Q: The target is NrdH-redoxin from Bacillales: MSSSKKIVLWSRKGCQACQELKAFLAEKGYSYENVDVEGRDYLRDILELKYGVRHVPVVEIGSHGIYEGITDSDFARIERLLSGSERSGGES

The starting nanobody, numbered sequentially along its chain, is: QLQLVESGGGLVQAGGSLRLSCTASGSTKMMGWFRQGPGKEREFVAYILISVGRIYYADSVKGRFTISRDNAKNTLYLQMNSLKSEDTAVYYCAADALYPDNYDVWGKGTRVTVSS

Predicted complex (target, then binder):
């Protein structure tokens, strides 16, 4: 079975950390689905329910319905999860 | 512009089931269900990021509600099982409109009443 992972990035306009993370993903050639939370409190409600935070960026990495959420812009952990060095342990 | 039409609401006994439908007039990246009960603020129920298949559920509905989609019909479904009186609400479909600019579109809602 292929071990390809899917990436969801929760972001907003005017967020420098979000732009840095987008640049990192683009530089490394990773495709991701962007979820723009600007002016969309209901999307922040989803983040709060799932991860206990209303801020962005939040990166979700997963496959087969099992995702790991990274809420602190830990680029090294993100890259380890994407490279297959670390098993995703999150829940759907 | 993008329009959403919900259907499938009605009166049902506690423990029963309903299936809600939301048909979009065009392609969307994200769709979901929200609800507003009597005297309450609108709350998240279920949501799907269509391109990646990522699904989210509110804790209060996990195991009882299932979201699914018919891509050919641009239709999102919410299968609601084991309904409880606290599920009584107007259920709204929401979607993220596509190009040229992202913006939210909401349906007019469909009423679900769960009687004991």
């Amino acid at each position: 079975m292929s071990s390809s992972k899917k990436i969801v990035l929760w972001s907003r306009k005017g967020c420098q950390a979000c732009q840095e993370l987008k640049a990192f993903l683009a530089e490394k050639g990773y495709s991701y689905e962007n979820v723009d939370v600007e002016g969309r409190d209901y999307l922040r409600d989803i983040l709060e329910l799932k991860y206990g935070v209303r801020h962005v960026p939040v990166v979700e990495i997963g496959s087969h319905g099992i995702y790991e959420g990274i809420t602190d812009s830990d680029f090294a952990r993100i890259e380890r999860l994407l490279s297959g060095s670390e098993r995703s342990g999150g829940e759907s | 512009q993008l329009q959403l039409v919900e259907s499938g609401g009605g009166l049902v006994q506690a423990g029963g089931s309903l299936r809600l439908s939301c048909t979009a007039s065009g392609s969307t990246k994200m769709m979901g269900w929200f609800r507003q009960g009597p005297g309450k603020e609108r709350e998240f129920v279920a949501y799907i990021l269509i391109s990646v298949g990522r699904i989210y559920y509110a804790d209060s509905v996990k195991g009882r509600f299932t979201i699914s989609r018919d891509n050919a019909k641009n239709t999102l479904y919410l299968q609601m099982n084991s309904l409880k009186s606290e599920d009584t609400a107007v259920y709204y479909c929401a979607a993220d409109a596509l190009y040229p600019d992202n913006y939210d579109v909401w349906g007019k809602g469909t009423r679900v009443t769960v009687s004991s």

A: All structures and binding outcomes here are computed, not measured.

Q: What does R54I, in the binder's CDR2 loop, do?

A: It is predicted to impair binding. Arg54 forms a salt bridge with target Glu60 and rests against target Tyr67, though it also lies near the target's positive Lys50. Isoleucine yields no reliable model, so losing the bridge may cost more than relieving the repulsion gains.

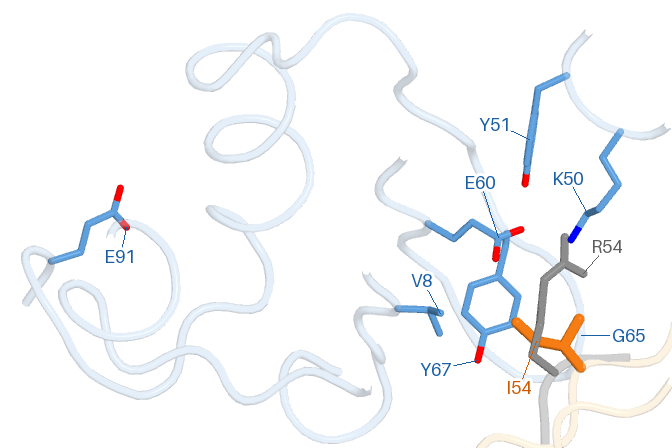
R54I near target Lys50, Glu60 and Tyr67, with the old side chain gray, the new one orange and target residues blue. In every panel, a dashed line is a polar contact in that particular model; the description keeps to bonds found in a majority of the models.

Q: And S51Y, in the same loop?

A: This design comes out ahead in the prediction and becomes the parent sequence. Ser51 hydrogen-bonds to target Glu33, whereas tyrosine only grazes it, so the contacts do not explain the gain.

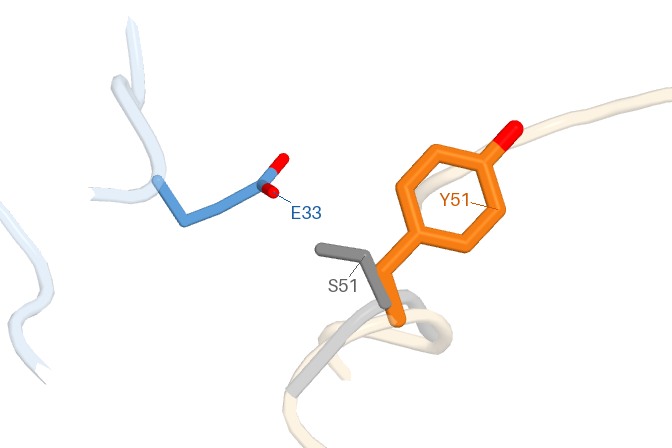
S51Y beside target Glu33.

Q: How does R54I fare with Tyr51 present?

A: Predicted affinity is far lower. The binder again cannot be placed reliably, plausibly because isoleucine has no charge to pair with target Glu60.

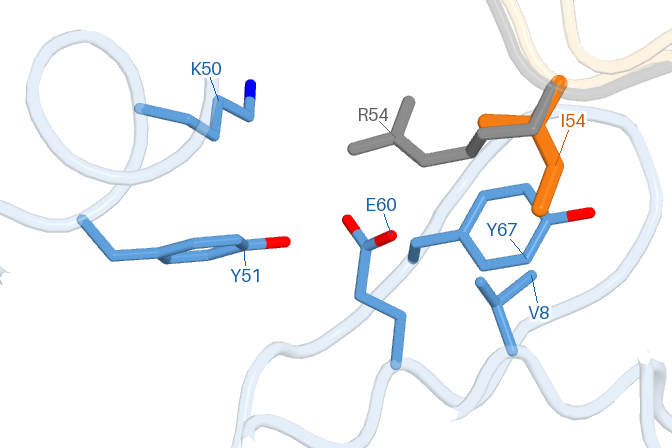
R54I overlaid on the parent pose, near target Lys50, Glu60 and Tyr67.

Q: What about G53D together with R54I?

A: The pair is inferior by the score. Gly53 has no stable contact, and aspartate only brushes target Gly65. Ile54 keeps the packing against target Tyr67 but loses the salt bridge, while binder Val52 moves its backbone hydrogen bond from target Lys6 to Tyr67. This rearrangement apparently does not make up for the arginine.

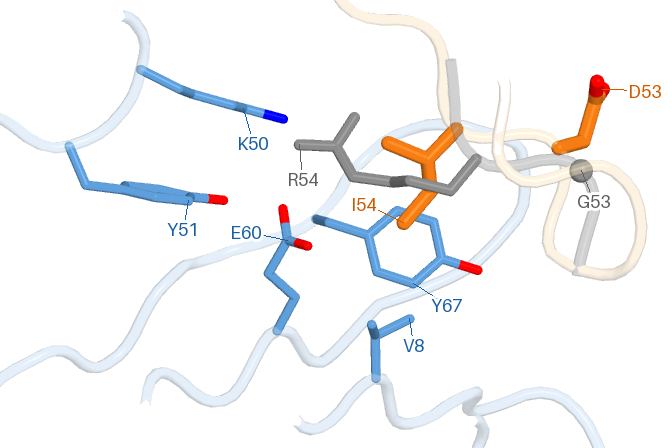
G53D and R54I, with target Lys50, Glu60 and Tyr67.

Q: What does D96Y do in CDR3?

A: It comes out far behind in the prediction, with no dependable pose. Asp96 forms a salt bridge with Arg40 on a target loop. A bulky, neutral ring cannot supply that charge, which may explain the drop.

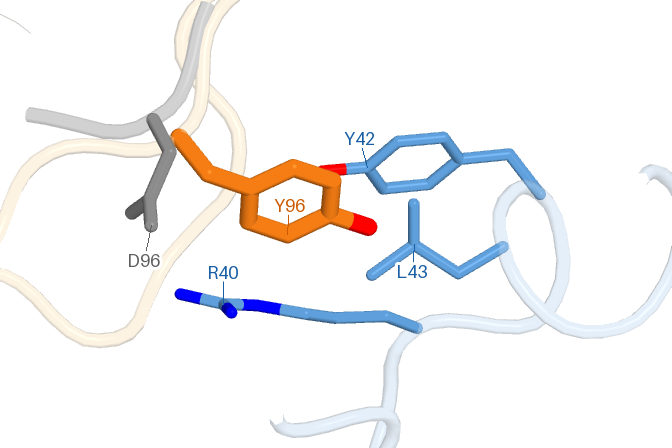
D96Y overlaid on the parent pose, near target Arg40, Tyr42 and Leu43.

Q: And Y103F, further along CDR3?

A: It is predicted to impair binding severely. Tyr103 hardly contacts target Arg40, yet removing its hydroxyl leaves the pose uncertain. The contacts do not explain this, though the hydroxyl might support the loop's shape.

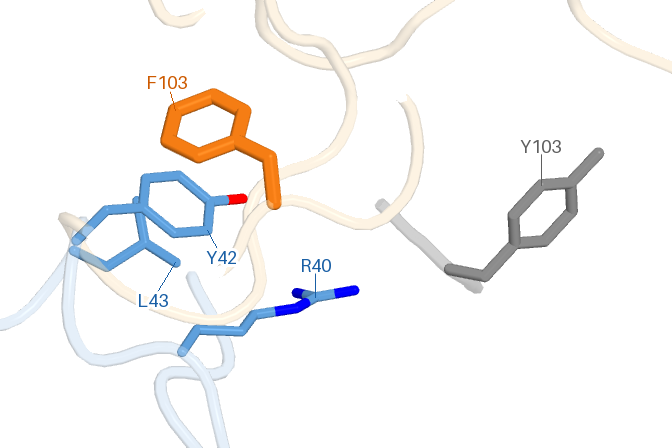
Y103F overlaid on the parent pose, near target Arg40, Tyr42 and Leu43.

Q: How does R54M compare with the parent sequence?

A: It is far inferior by the score and gives no trustworthy pose. Methionine is long and flexible like arginine but uncharged, suggesting that reach alone is not enough beside target Glu60.

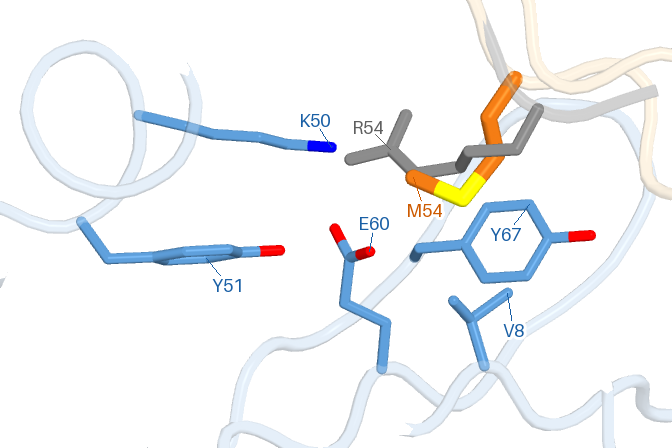
R54M near target Lys50, Glu60 and Tyr67.

Q: What if K29Q, in CDR1, is combined with Y103A?

A: Predicted affinity is much lower, and the complex is not modelled reliably. Lys29 only skims target Glu33, as Tyr103 does target Arg40. The Y103F result makes the lost tyrosine a suspect, but this design cannot separate the two mutations.

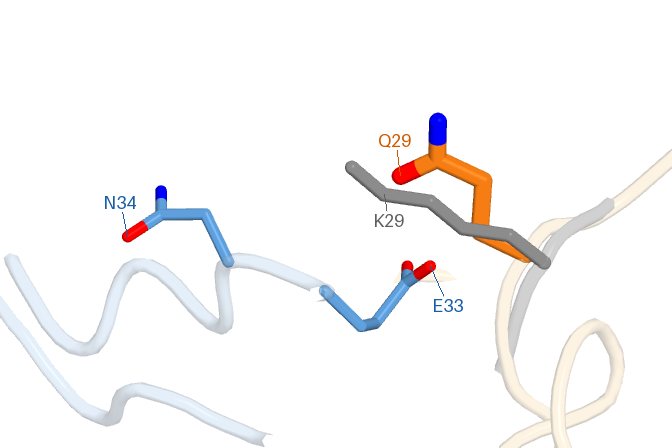
K29Q overlaid on the parent pose, near target Glu33 and Asn34.

Q: And L49I with D104F?

A: This design comes out behind in the prediction. In CDR2, Ile49 keeps leucine's packing against target Val8 and Val35 and adds target Glu33. In CDR3, Phe104 still lies against target Tyr42 but loses aspartate's hydrogen bond to it and the salt bridge to target Arg40. Those polar losses are a plausible cause, though neither mutation is tested alone.

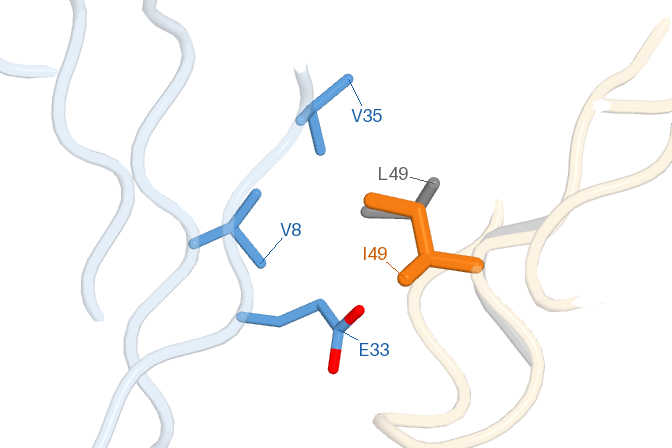
L49I near target Val8, Glu33 and Val35.

Q: What happens with R54H?

A: Predicted affinity is lower. Histidine hydrogen-bonds to target Lys50 and stays against target Tyr67, but lacks arginine's bridge to target Glu60. The charge pair again seems to matter more.

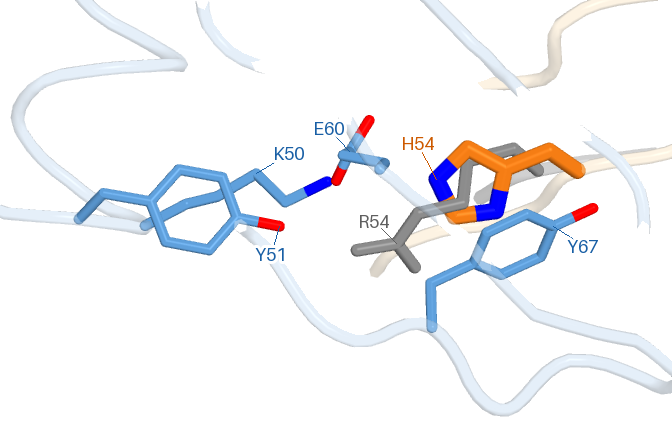
R54H near target Lys50, Glu60 and Tyr67.

Q: How do M30R and D104E fare together?

A: They are predicted to improve binding, and both enter the parent sequence. In CDR1, Arg30 retains methionine's packing against target Val35 and adds a salt bridge to target Glu33, despite approaching the target's positive Arg40. Glu104 preserves aspartate's bonds to target Arg40 and Tyr42. Binder Asn102 gains a backbone hydrogen bond to target Arg40, while binder Val52 loses its own to target Lys6. The new bridge may help, but this design isolates neither mutation.

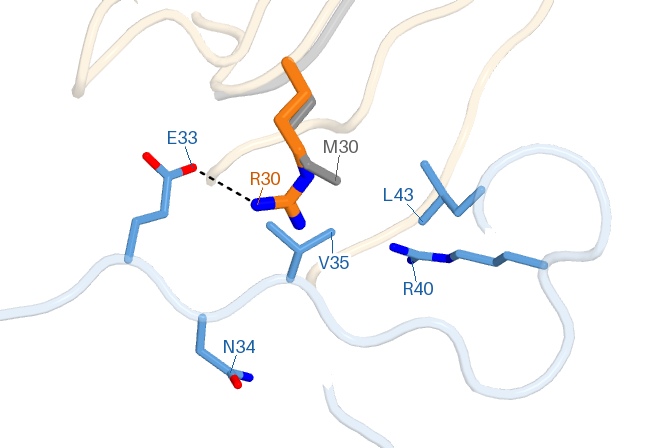
M30R near target Glu33, Val35 and Arg40.

Q: What does R30Y then do?

A: By the score, it is far inferior. Tyrosine keeps the contact with target Val35 and hydrogen-bonds to the target's Glu33 and Asn34 backbone, but the salt bridge is gone. This target strand seems to prefer a positive partner.

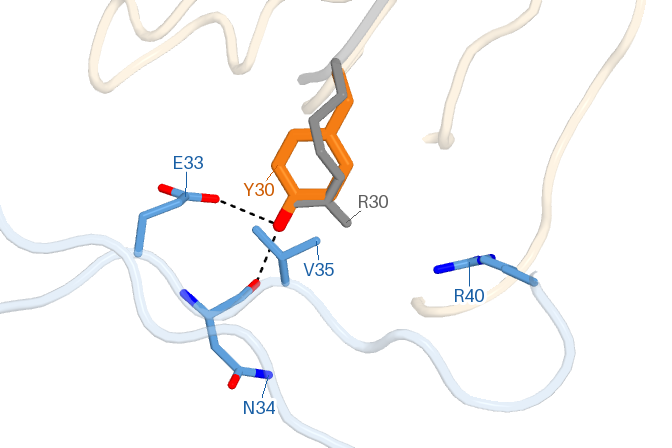
R30Y near target Glu33, Asn34 and Val35.

Q: And D96E?

A: It is superior by the score and is carried forward. Glutamate keeps the bridge to target Arg40, though not the hydrogen bond that Asp96 makes to target Tyr42 in the parent sequence. Arg40 also gains a hydrogen bond from binder Asn102 and packing from binder Glu104, so the longer acid may help CDR3 settle around it.

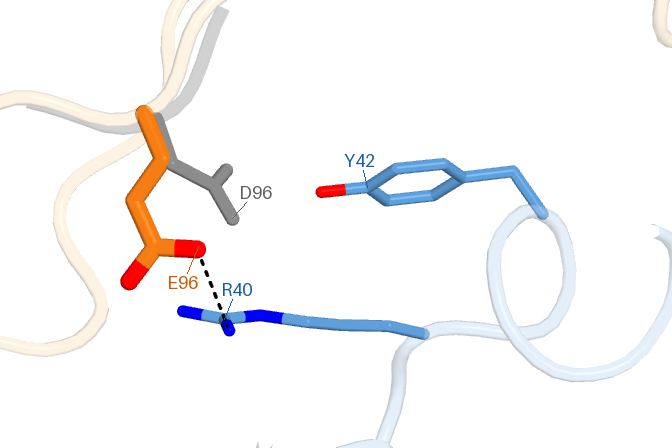
D96E near target Arg40 and Tyr42.

Q: What about E104D, which restores the starting residue?

A: Predicted affinity is higher, making this the parent sequence. Both acids bridge to target Arg40 and hydrogen-bond to target Tyr42. Aspartate gives up the packing against Arg40, and binder Asn102 loses its backbone bond there, so the contacts offer no clear reason for the gain.

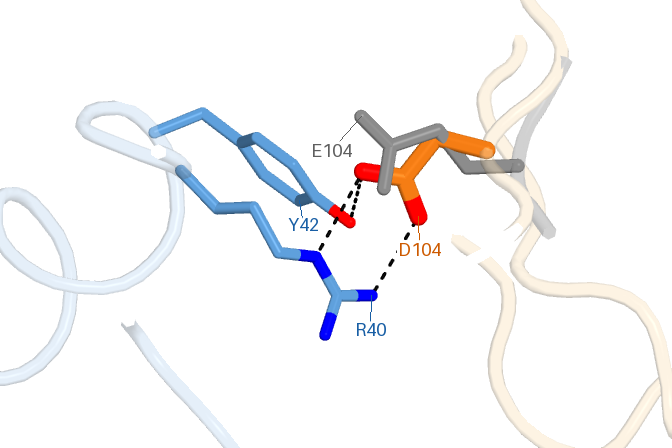
E104D near target Arg40 and Tyr42.

Q: How does Y56Q, at the end of CDR2, fare?

A: It comes out far behind in the prediction. Tyr56 nestles against target Trp10, Ile46 and Glu60 and hydrogen-bonds to that glutamate. Glutamine can also form hydrogen bonds but gives no reliable pose, suggesting that the ring's broad surface matters.

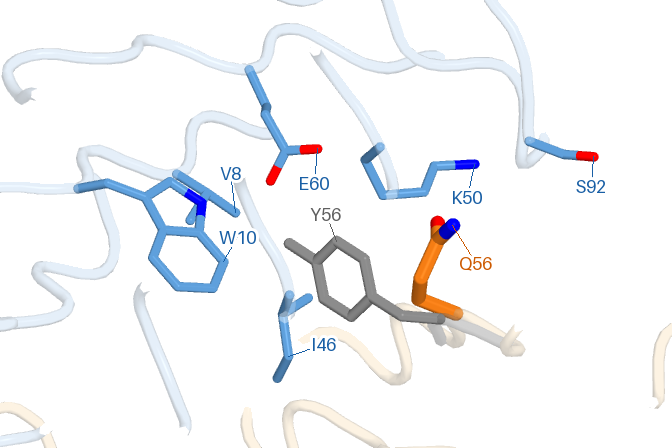
Y56Q overlaid on the parent pose, near target Trp10, Ile46 and Glu60.

Q: And E96Q?

A: Predicted affinity is essentially unchanged, and Glu96 stays. Glutamine loses the salt bridge and only grazes target Arg40, Tyr42 and Leu43, while binder Asn102 loses contact with target Asp36. In possible compensation, binder Asn102 and Asp104 gain contacts with Arg40, and binder Arg30 no longer sits near that like charge. The earlier D96Y drop may therefore reflect bulk more than lost charge.

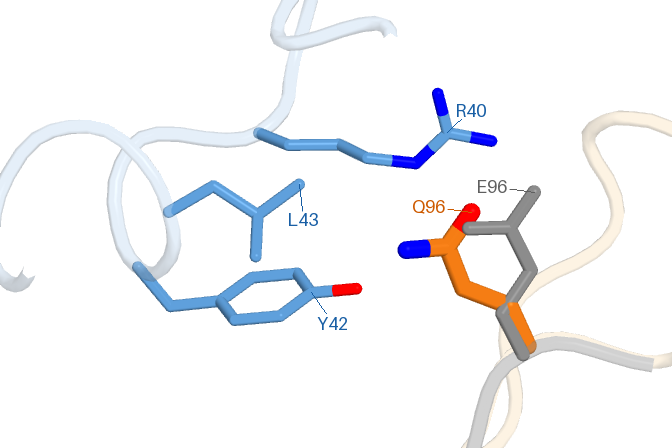
E96Q near target Arg40, Tyr42 and Leu43.

Q: What do R54W and N102R do together?

A: They are predicted to impair binding. Trp54 spreads across the target's Lys6, Val8, Glu60, Ile61, Gly62 and Tyr67 but forms no salt bridge. Arg102 loses asparagine's hydrogen bonds to target Asp36 and Arg40 and puts a positive charge beside the latter. Either mutation could outweigh the added packing.

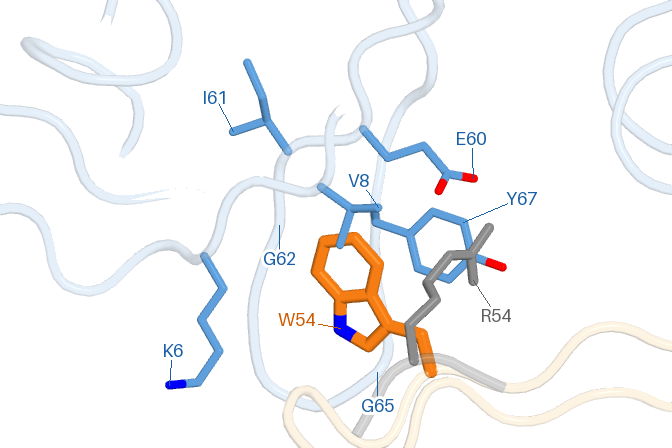
R54W near target Lys6, Val8, Glu60 and Tyr67.

Q: What about Y47D with L49Y?

A: Predicted affinity is far lower, with no dependable pose. Tyr47, at the start of CDR2, lies against the target's helical Tyr42, Leu43 and Ile46, while binder Leu49 covers Val8, Glu33 and Val35 on the target's strands. Burying an acid at the first site or crowding the second could each be responsible.

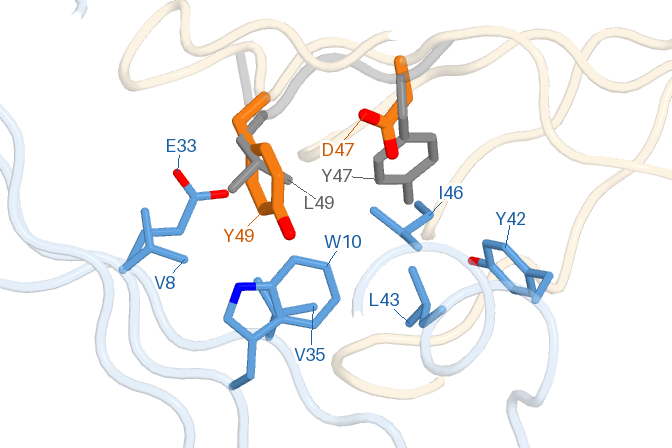
Y47D and L49Y overlaid on the parent pose, near target Val8, Val35, Tyr42 and Ile46.

Q: And L49R alone?

A: It is far inferior by the score, and its placement is uncertain. Leucine suits the nonpolar surface of target Val8 and Val35. Burying arginine's charge there is probably costly, even with target Glu33 nearby.

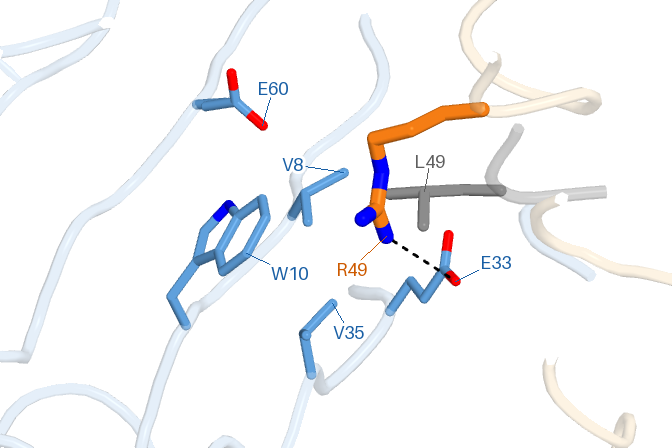
L49R near target Val8, Glu33 and Val35.

Q: Which design is best overall?

A: The one carrying M30R, S51Y and D96E, with Asp104 restored, which comes out far ahead of the start in the prediction and has a confidently modelled interface.

Its sequence is: QLQLVESGGGLVQAGGSLRLSCTASGSTKRMGWFRQGPGKEREFVAYILIYVGRIYYADSVKGRFTISRDNAKNTLYLQMNSLKSEDTAVYYCAAEALYPDNYDVWGKGTRVTVSS

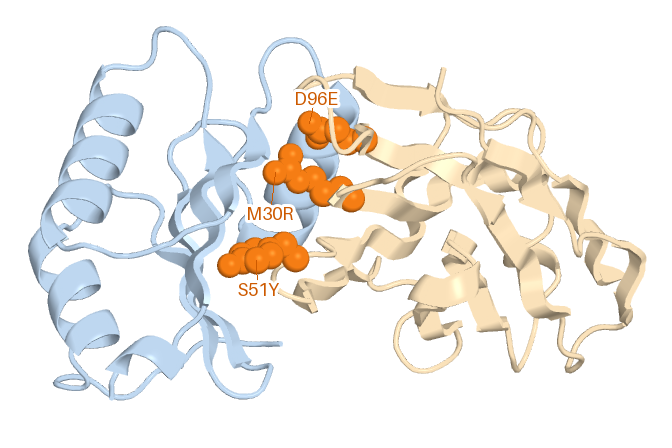
The final complex, with the target pale blue, the binder pale orange and the side chains changed by M30R, S51Y and D96E as orange spheres.

Q: What does this target want from a binder?

A: The predictions favor a nonpolar center bordered by matched charges. Binder Tyr47, Leu49 and Tyr56 supply aromatic and aliphatic surfaces for the target's helix and strands. Binder Phe34, Phe44 and Trp106 add packing around target Tyr42 and Ile46, though no mutation tests them.

Around that center, they favor binder Arg54 for target Glu60 and binder Arg30 for target Glu33. Target Arg40 is best met by the binder's Asp104, Asn102 and Glu96, with glutamine doing about as well at 96. Tyrosine is preferred at binder positions 51 and 103, for reasons the contacts leave open.

The predictions argue against uncharged replacements for Arg30 or Arg54, a bulky ring at 96, a charge at 49 and loss of the ring at 56. Extra contacts alone do not ensure higher predicted affinity, especially when they replace a salt bridge.